An antibody Fv against a heavy metal-binding domain-containing protein

A glutamate on one of the target's helices stood out at this site, because both chains of the starting antibody reached it. The target was a heavy metal-binding domain-containing protein from unclassified Deltaproteobacteria, possibly just one domain of it. We made and tested none of these antibodies, so every structure and effect on binding is a prediction.

The target sequence: MITVHASDFANRKIVRTLGIVTHEHIFGVGLVQDLDLKRFNGGVSISWEEKVRGGRDLCIRSIEDEAIEMGGNGVIGVDVIYQVLSTHNDMVMWLVAARGTAVIIDERGF

The starting Fv: VH: QVQLVQSGAEVKKPGASVKVSCKASGYSFTNLTMHWVRQAPGQRLEWMGWIPVWDGRTKYSQKFQGRVTITRDTSASTAYMELSSLRSEDTAVYYCAGVDILSDARLAFGYWGQGTLVTVSS VL: DIQMTQSPSTLSASVGDRVTITCRASQSISNKLAWYQQKPGKAPKLLIYDASSLQSGVPSRFSGSGSGTEFTLTISSLQPDDFATYYCQQSQKTPWTFGQGTKVEIK

A model of the two together, with the target as the first chain:
Amino acid sequence: MITVHASDFANRKIVRTLGIVTHEHIFGVGLVQDLDLKRFNGGVSISWEEKVRGGRDLCIRSIEDEAIEMGGNGVIGVDVIYQVLSTHNDMVMWLVAARGTAVIIDERGF
Amino acid sequence: QVQLVQSGAEVKKPGASVKVSCKASGYSFTNLTMHWVRQAPGQRLEWMGWIPVWDGRTKYSQKFQGRVTITRDTSASTAYMELSSLRSEDTAVYYCAGVDILSDARLAFGYWGQGTLVTVSS
Amino acid sequence: DIQMTQSPSTLSASVGDRVTITCRASQSISNKLAWYQQKPGKAPKLLIYDASSLQSGVPSRFSGSGSGTEFTLTISSLQPDDFATYYCQQSQKTPWTFGQGTKVEIK
């Protein structure tokens, strides 16, 4: 699977565009479960970063899976959106969303 | 042109596993999505799952989830289907079927193996 | 899952007859419908893809039509080689599903 932010590829030919692929993932990050808040090491929460990165990776995998369902082998124009939706009790609710265009790429001879 | 040649017929007892191979000859193996489809005697064709050869991400029919494993070996141009915990109702002809994503028929089974009879009897 | 229903289940015909087989999907599948021919002991053979497109090497007496939920395979003049079982199959949504088949027999 070839997945890029760019709208084209070096040394590859897009032979067909199939349509838009999108995925949204909403998840919570808990303050109590993240004991790194007691350590102010540059203000970074490694567990929060891992959860947000996990959400991004899930969205990208999901739009790739959708492209395969449509008969494609690539996704171009990939864009990822990150947004905090709310804070509720000791939880921060995140939205991660991805979109792109499913394509068929001719990889014969490359 | 792609040709698909499957491994030979097998006789198994209930509870055993079977692994069927499907060797592609010609070129374009990496442009295939390989599907596995079975047909019990006198019954319709039944889709079991697929593997896009270029990516390796499998998808299985819910009916077979947990019992079927589809793999490929690109260096051998061969796809495999393994079905575990066999029952008598798994007696069928098992086909590999190829979809070439670069063809005009990119959502249809353009290439079929000859079929592999798997008989499950006690 | 998308259910595919064919009619008739069995059809008796003579060489030279015009044969029509129908396939109905339980929900819209756009044009993502294929037709296959299968003879006893053999793998299926692709005849029609995208509802109406003729596969390379298939005789022009075979034709397909329809979209959405209703589809038709037509054999304009039945030949001796055409006595077989025919299946429709949708590729709109996994699991890809087949009709129950239509057996075309000699009258």
């Amino acid at each position: 699977m070839i997945t890029v932010h760019a709208s084209d590829f070096a040394n590859r030919k897009i032979v067909r565009t199939l349509g838009i692929v999108t995925h949204e993932h909403i998840f919570g990050v808990g303050l109590v479960q993240d004991l790194d808040l007691k350590r102010f090491n540059g203000g970074v929460s490694i567990s929060w970063e891992e959860k947000v990165r996990g959400g991004r990776d899930l969205c990208i995998r999901s739009i790739e899976d959708e492209a395969i369902e449509m008969g494609g082998n690539g996704v171009i124009g990939v864009d990822v959106i990150y947004q905090v939706l709310s804070t509720h009790n000791d939880m921060v609710m995140w939205l991660v969303a991805a979109r792109g265009t499913a394509v068929i790429i001719d990889e014969r001879g490359f | 042109q792609v040709q698909l040649v499957q491994s030979g017929a097998e006789v198994k007892k209930p509870g055993a596993s079977v692994k069927v191979s499907c060797k592609a000859s010609g070129y374009s193996f990496t442009n295939l999505t390989m599907h596995w489809v079975r047909q019990a005697p006198g019954q319709r064709l039944e889709w079991m799952g697929w593997i896009p050869v270029w990516d390796g991400r499998t998808k299985y029919s819910q009916k077979f989830q947990g019992r079927v494993t589809i793999t490929r070996d690109t260096s051998a141009s061969t796809a495999y289907m393994e079905l575990s915990s066999l029952r008598s109702e798994d007696t069928a002809v098992y086909y590999c079927a190829g979809v070439d994503i670069l063809s005009d028929a990119r959502l249809a089974f353009g290439y079929w193996g000859q079929g592999t009879l798997v008989t499950v009897s006690s | 899952d998308i259910q595919m229903t064919q009619s008739p289940s069995t059809l008796s015909a003579s060489v030279g007859d015009r044969v029509t087989i129908t396939c109905r999907a339980s929900q819209s599948i756009s044009n993502k419908l294929a037709w296959y021919q299968q003879k006893p002991g053999k793998a299926p053979k692709l005849l029609i893809y995208d509802a109406s497109s003729l596969q390379s090497g298939v005789p022009s007496r075979f034709s397909g039509s329809g979209s959405g939920t209703e589809f038709t395979l037509t054999i304009s003049s039945l030949q001796p080689d055409d006595f077989a079982t025919y299946y429709c199959q949708q590729s709109q949504k996994t699991p890809w599903t087949f009709g129950q088949g239509t057996k075309v027999e000699i009258k």

Numbering is sequential along each chain. Antibody residues carry VH or VL, and all others are the target's. That glutamate, E69, formed a salt bridge with VH K59 and a hydrogen bond with VL T94. Nearby, CDR-H2 covered I68 and reached E64 and D65, while CDR-H3 lay against R16, N73 and D106. Each trial was compared with the parent sequence, the best design up to that point.

The first trial, VH P52V+W54Y+D55N with VL S91T, was predicted to impair binding severely. In CDR-H2, VH P52 had rested on I68, VH W54 on N73, and VH D55 had hydrogen-bonded to the M1 backbone. VL S91 had no stable contact. The variant could not be placed reliably, leaving the cause unclear.

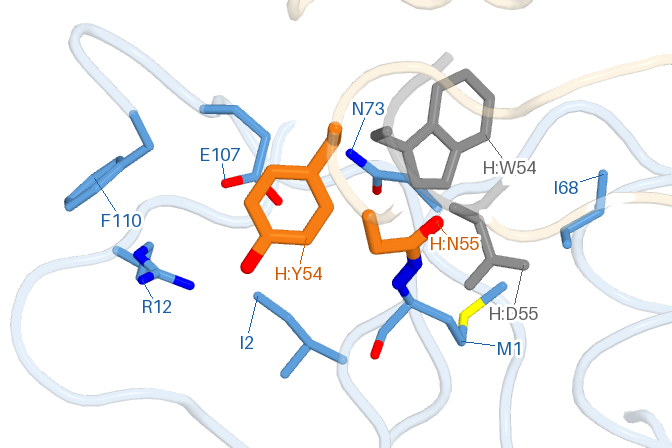
VH W54Y+D55N near target M1, I68 and N73, with old side chains gray, new ones orange and target residues blue. Here and below, any dashes link polar atoms that lie close in one sampled model; a bond that most other predictions lack is treated as absent in the text.

With VH I101S+L102W+R106Y, predicted affinity was far lower. These CDR-H3 residues had lain against N73, D106 and R16, respectively. No dependable pose emerged, but shrinking one side chain while adding two aromatic rings may have spoiled the loop's fit.

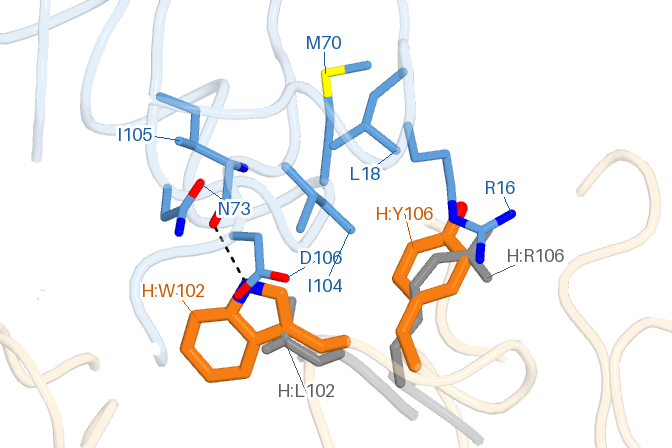
VH L102W+R106Y near target R16, I104 and D106.

Next, VH W54Y with VL T94S left predicted affinity about the same. The tyrosine kept the tryptophan's contact with N73 and added packing and a backbone hydrogen bond at G72. The serine lost threonine's packing on E69 but still hydrogen-bonded to it, as its hydroxyl would allow. The parent sequence stayed.

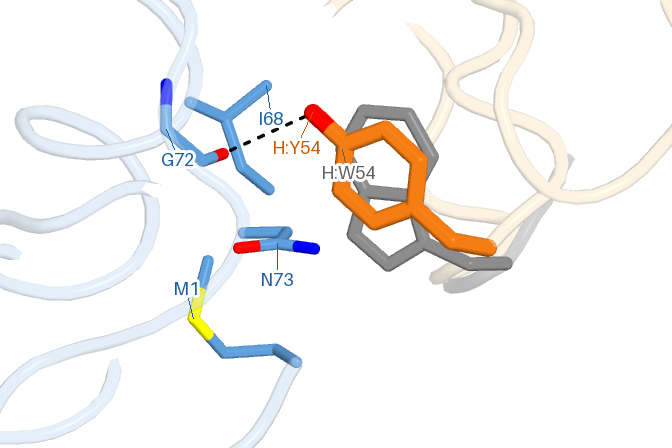
VH W54Y beside target G72 and N73.

VH S28D+P52I+W54V+L107I was much less likely to bind, by the model. VH S28 had only grazed R108, and VH L107 had brushed M70 and G71. The other two edits replaced the proline on I68 and the large ring on N73, possibly reshaping CDR-H2, though no trustworthy pose was available to check.

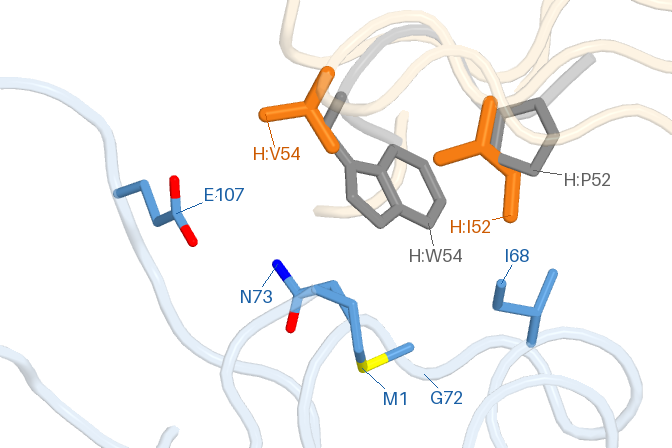
VH W54V+P52I, laid onto the earlier pose, near target I68 and N73.

VH D55Y+L107Y was predicted to improve binding. The aspartate's hydrogen bond to M1 gave way to a ring that lay against M1, E64 and I68 and hydrogen-bonded to D65. An uncharged, larger residue plausibly suited this greasy patch with acidic neighbours. VH Y107 hydrogen-bonded to the M70 backbone, and VH Y27 to R108, although VH R57 lost E64. This became the parent sequence.

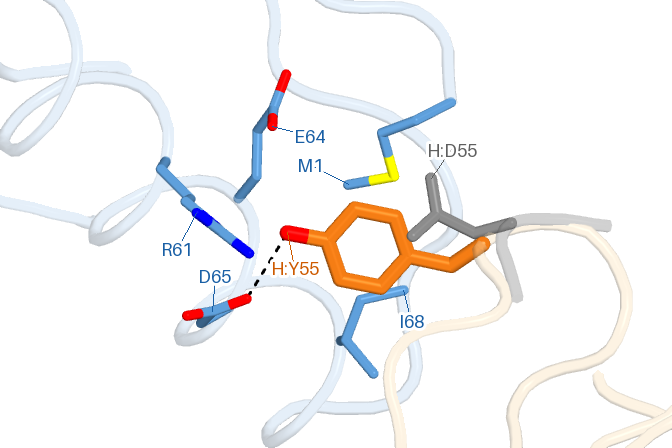
VH D55Y among target M1, E64, D65 and I68.

VH D104E+Y107L made no appreciable difference to predicted affinity. Neither acid at VH 104 held the target, and restoring leucine gave up the hydrogen bond to M70. That suggested the previous gain owed more to VH Y55. These edits were not kept.

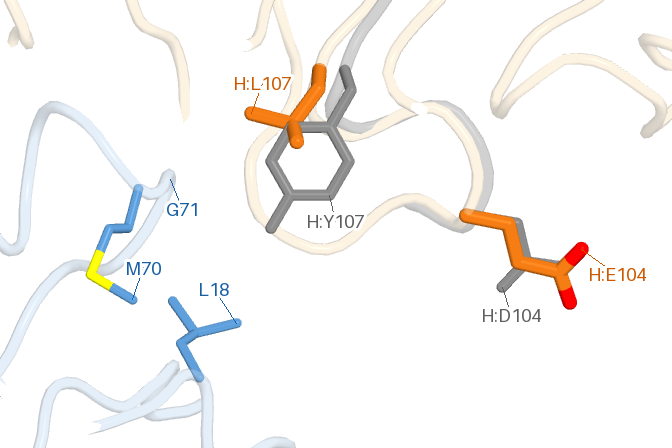
VH Y107L+D104E near target L18, M70 and G71.

For VH W54Q+L102Y+S103G+Y107L, predicted affinity was higher. Leucine at VH 102 had touched D106 and R108. Tyrosine kept both, reached I104, and hydrogen-bonded to the backbone of I105 and E107, apparently pairing a broad ring with polar groups at the end of a strand. VH Q54 traded packing on M1, I68 and N73 for a hydrogen bond to N73 and contact with E107. VH 103 made no stable contact either way, and VH L107 again lacked the bond to M70. All four edits entered the parent sequence, their separate shares unknown.

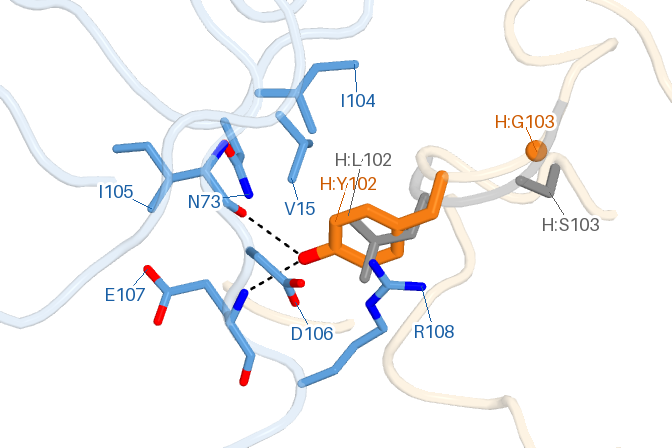
VH L102Y+S103G beside target I104, I105, D106, E107 and R108.

VH W50Y+Q54H+Y55I was more likely to bind, by the model. VH Y50 kept I68 but let go of E69, and VH H54 stayed on E107 without the hydrogen bond to N73. VH I55 gave up tyrosine's bond to E107 and nestled against M1, I68 and N73. A compact hydrophobic side chain may have filled that patch well enough to outweigh the lost bonds. All three were carried into the parent sequence.

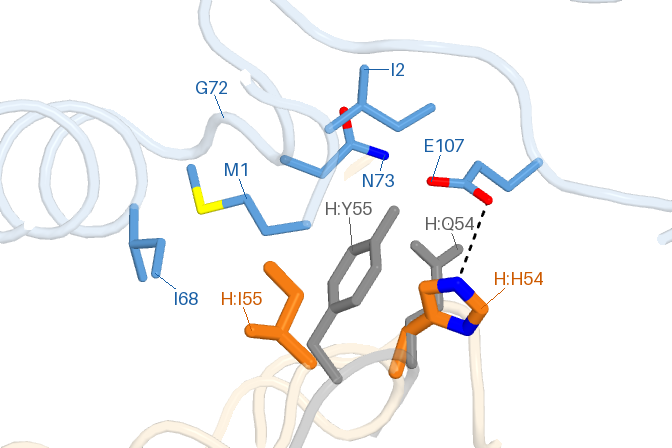
VH Y55I+Q54H near target M1, I68, N73 and E107.

VH R57N+R106F+L107V with VL K93R was predicted to impair binding sharply. Arginine at VH 57 had formed salt bridges with E64 and D65, whereas the shorter, neutral asparagine held nothing. VH V107 lost leucine's faint contacts. VH F106 spread from R16 onto L18, G71 and I104, and VL R93 pressed closer to E69, but the pose shifted. The new packing probably could not replace the lost charge pairing.

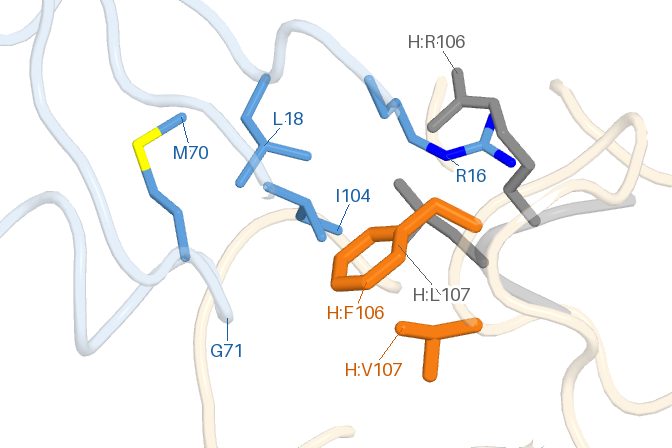
VH R106F+L107V near target R16, L18, G71 and I104, with the old binder laid onto the new pose.

Predicted affinity was far lower with VH Y50W+Y102R. Tryptophan regained E69, and arginine formed a salt bridge with D106, but the tyrosine's two backbone hydrogen bonds and its packing on I104 and R108 vanished. Since earlier parent sequences had carried VH W50, the change at VH 102 was the likelier cause.

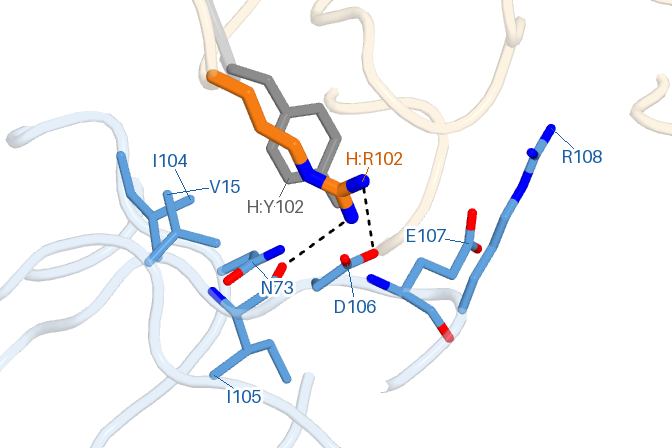
VH Y102R beside target I104, D106, E107 and R108.

VH Y102N+L107I left the antibody much less likely to bind, by the model, and without a credible pose. VH L107 had made only glancing contacts, while VH Y102 had spanned I104 to R108. Asparagine can hydrogen-bond, but presumably lacked the ring's reach and surface.

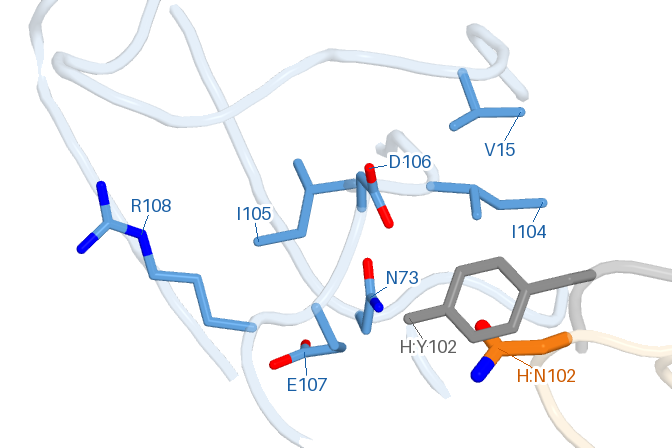
VH Y102N near target I104, I105 and E107.

VH I55V+R57K+L107Y with VL T94I gave a far lower predicted affinity. The edits shortened the side chain on M1 and I68, swapped the arginine bridging E64 and D65, enlarged VH 107, and removed the hydroxyl facing E69. With no reliable pose, the loss could not be assigned to any one.

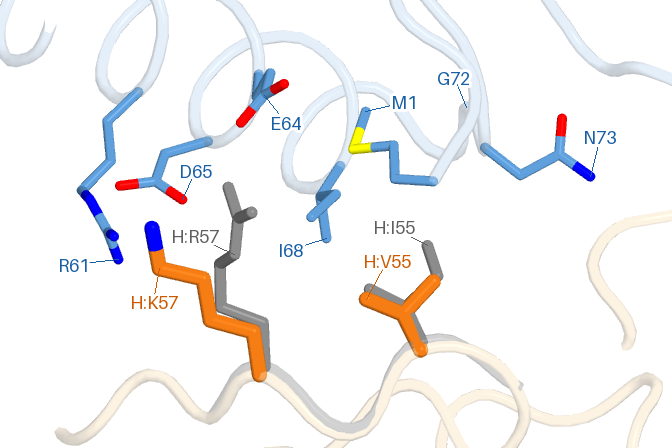
VH I55V+R57K, laid onto the earlier pose, near target M1, E64, D65 and I68.

VH P52E+I101T+Y102H was predicted to impair binding heavily, and its placement was uncertain. VH P52 had by then only skimmed I68, but glutamate brought negative charge toward an acidic helix. Threonine offered N73 less surface than isoleucine, and histidine lacked the hydroxyl of the tyrosine along I104 to R108. Any of these might have contributed.

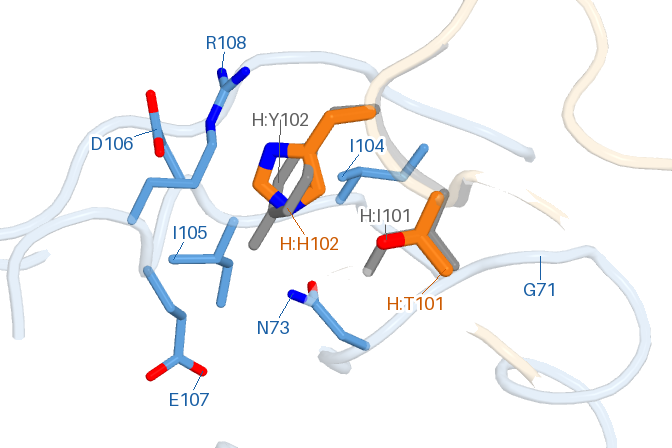
VH Y102H+I101T, laid onto the earlier pose, near target N73, I104 and E107.

With VH I55Y+R57K+R106G, predicted affinity was lower. Tyrosine gained hydrogen bonds to E107 and the N73 backbone but left I68. Lysine kept the salt bridge to D65 while losing E64 and I68, perhaps because its tip is narrower than arginine's. Glycine ended the like-charge encounter with R16, along with the packing there. The parent sequence stood.

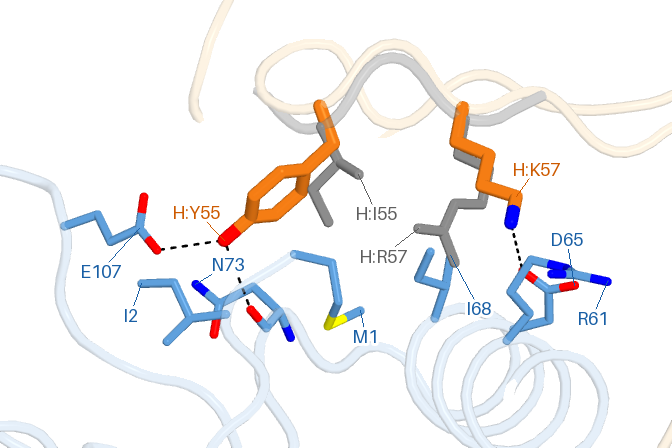
VH I55Y+R57K near target D65, I68, N73 and E107.

VH R57L+Y102R was far less likely to bind, by the model. No convincing pose was found, but leucine could not replace the salt bridges to E64 and D65, and arginine displaced the ring that had bonded to the I105 and E107 backbone.

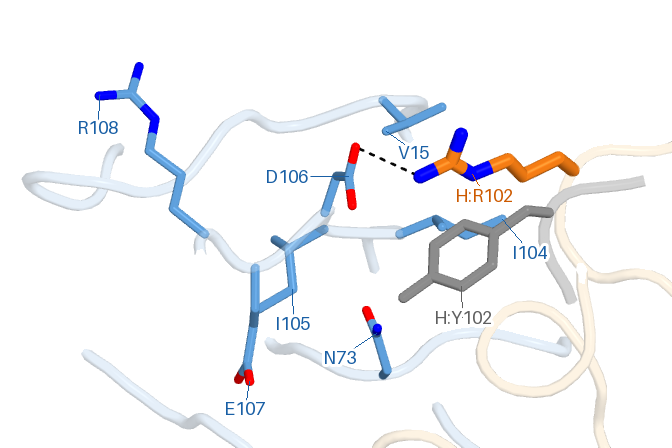
VH Y102R near target I104, I105, D106 and E107.

The best design overall came from the eighth trial and differed from the start by VH W50Y+W54H+D55I+L102Y+S103G. Its predicted affinity was far higher than the start's, with moderate confidence in the modelled interface.

Its sequence: VH: QVQLVQSGAEVKKPGASVKVSCKASGYSFTNLTMHWVRQAPGQRLEWMGYIPVHIGRTKYSQKFQGRVTITRDTSASTAYMELSSLRSEDTAVYYCAGVDIYGDARLAFGYWGQGTLVTVSS VL: DIQMTQSPSTLSASVGDRVTITCRASQSISNKLAWYQQKPGKAPKLLIYDASSLQSGVPSRFSGSGSGTEFTLTISSLQPDDFATYYCQQSQKTPWTFGQGTKVEIK

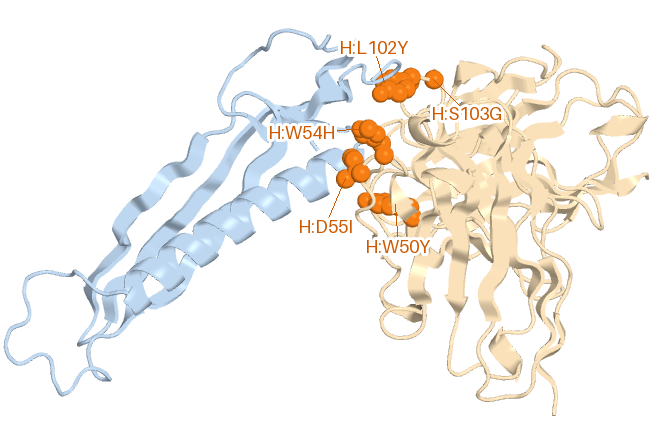
The whole final complex, with the target pale blue, the binder pale orange and side chains that differ from the start as orange spheres.

So what did this target want? Because edits always came in groups, each preference is an inference. The predictions favored tyrosine at VH 102, lying along I104 to R108 and hydrogen-bonding to the backbone, and arginine at VH 57, bridging E64 and D65 despite nearby R61. They favored hydrophobic cover for M1, I68 and N73, with isoleucine at VH 55 and 101 and an aromatic at VH 50. E69 kept a positive partner in VH K59, which was never varied, and a hydroxyl at VL 94. VH 54 accepted several residues, and VH 107 took leucine or tyrosine.

The predictions argued against replacing VH Y102 or VH R57, even for a new salt bridge or more packing elsewhere. Every variant that changed VH P52, I101 or R106 also fared worse, although always alongside other edits.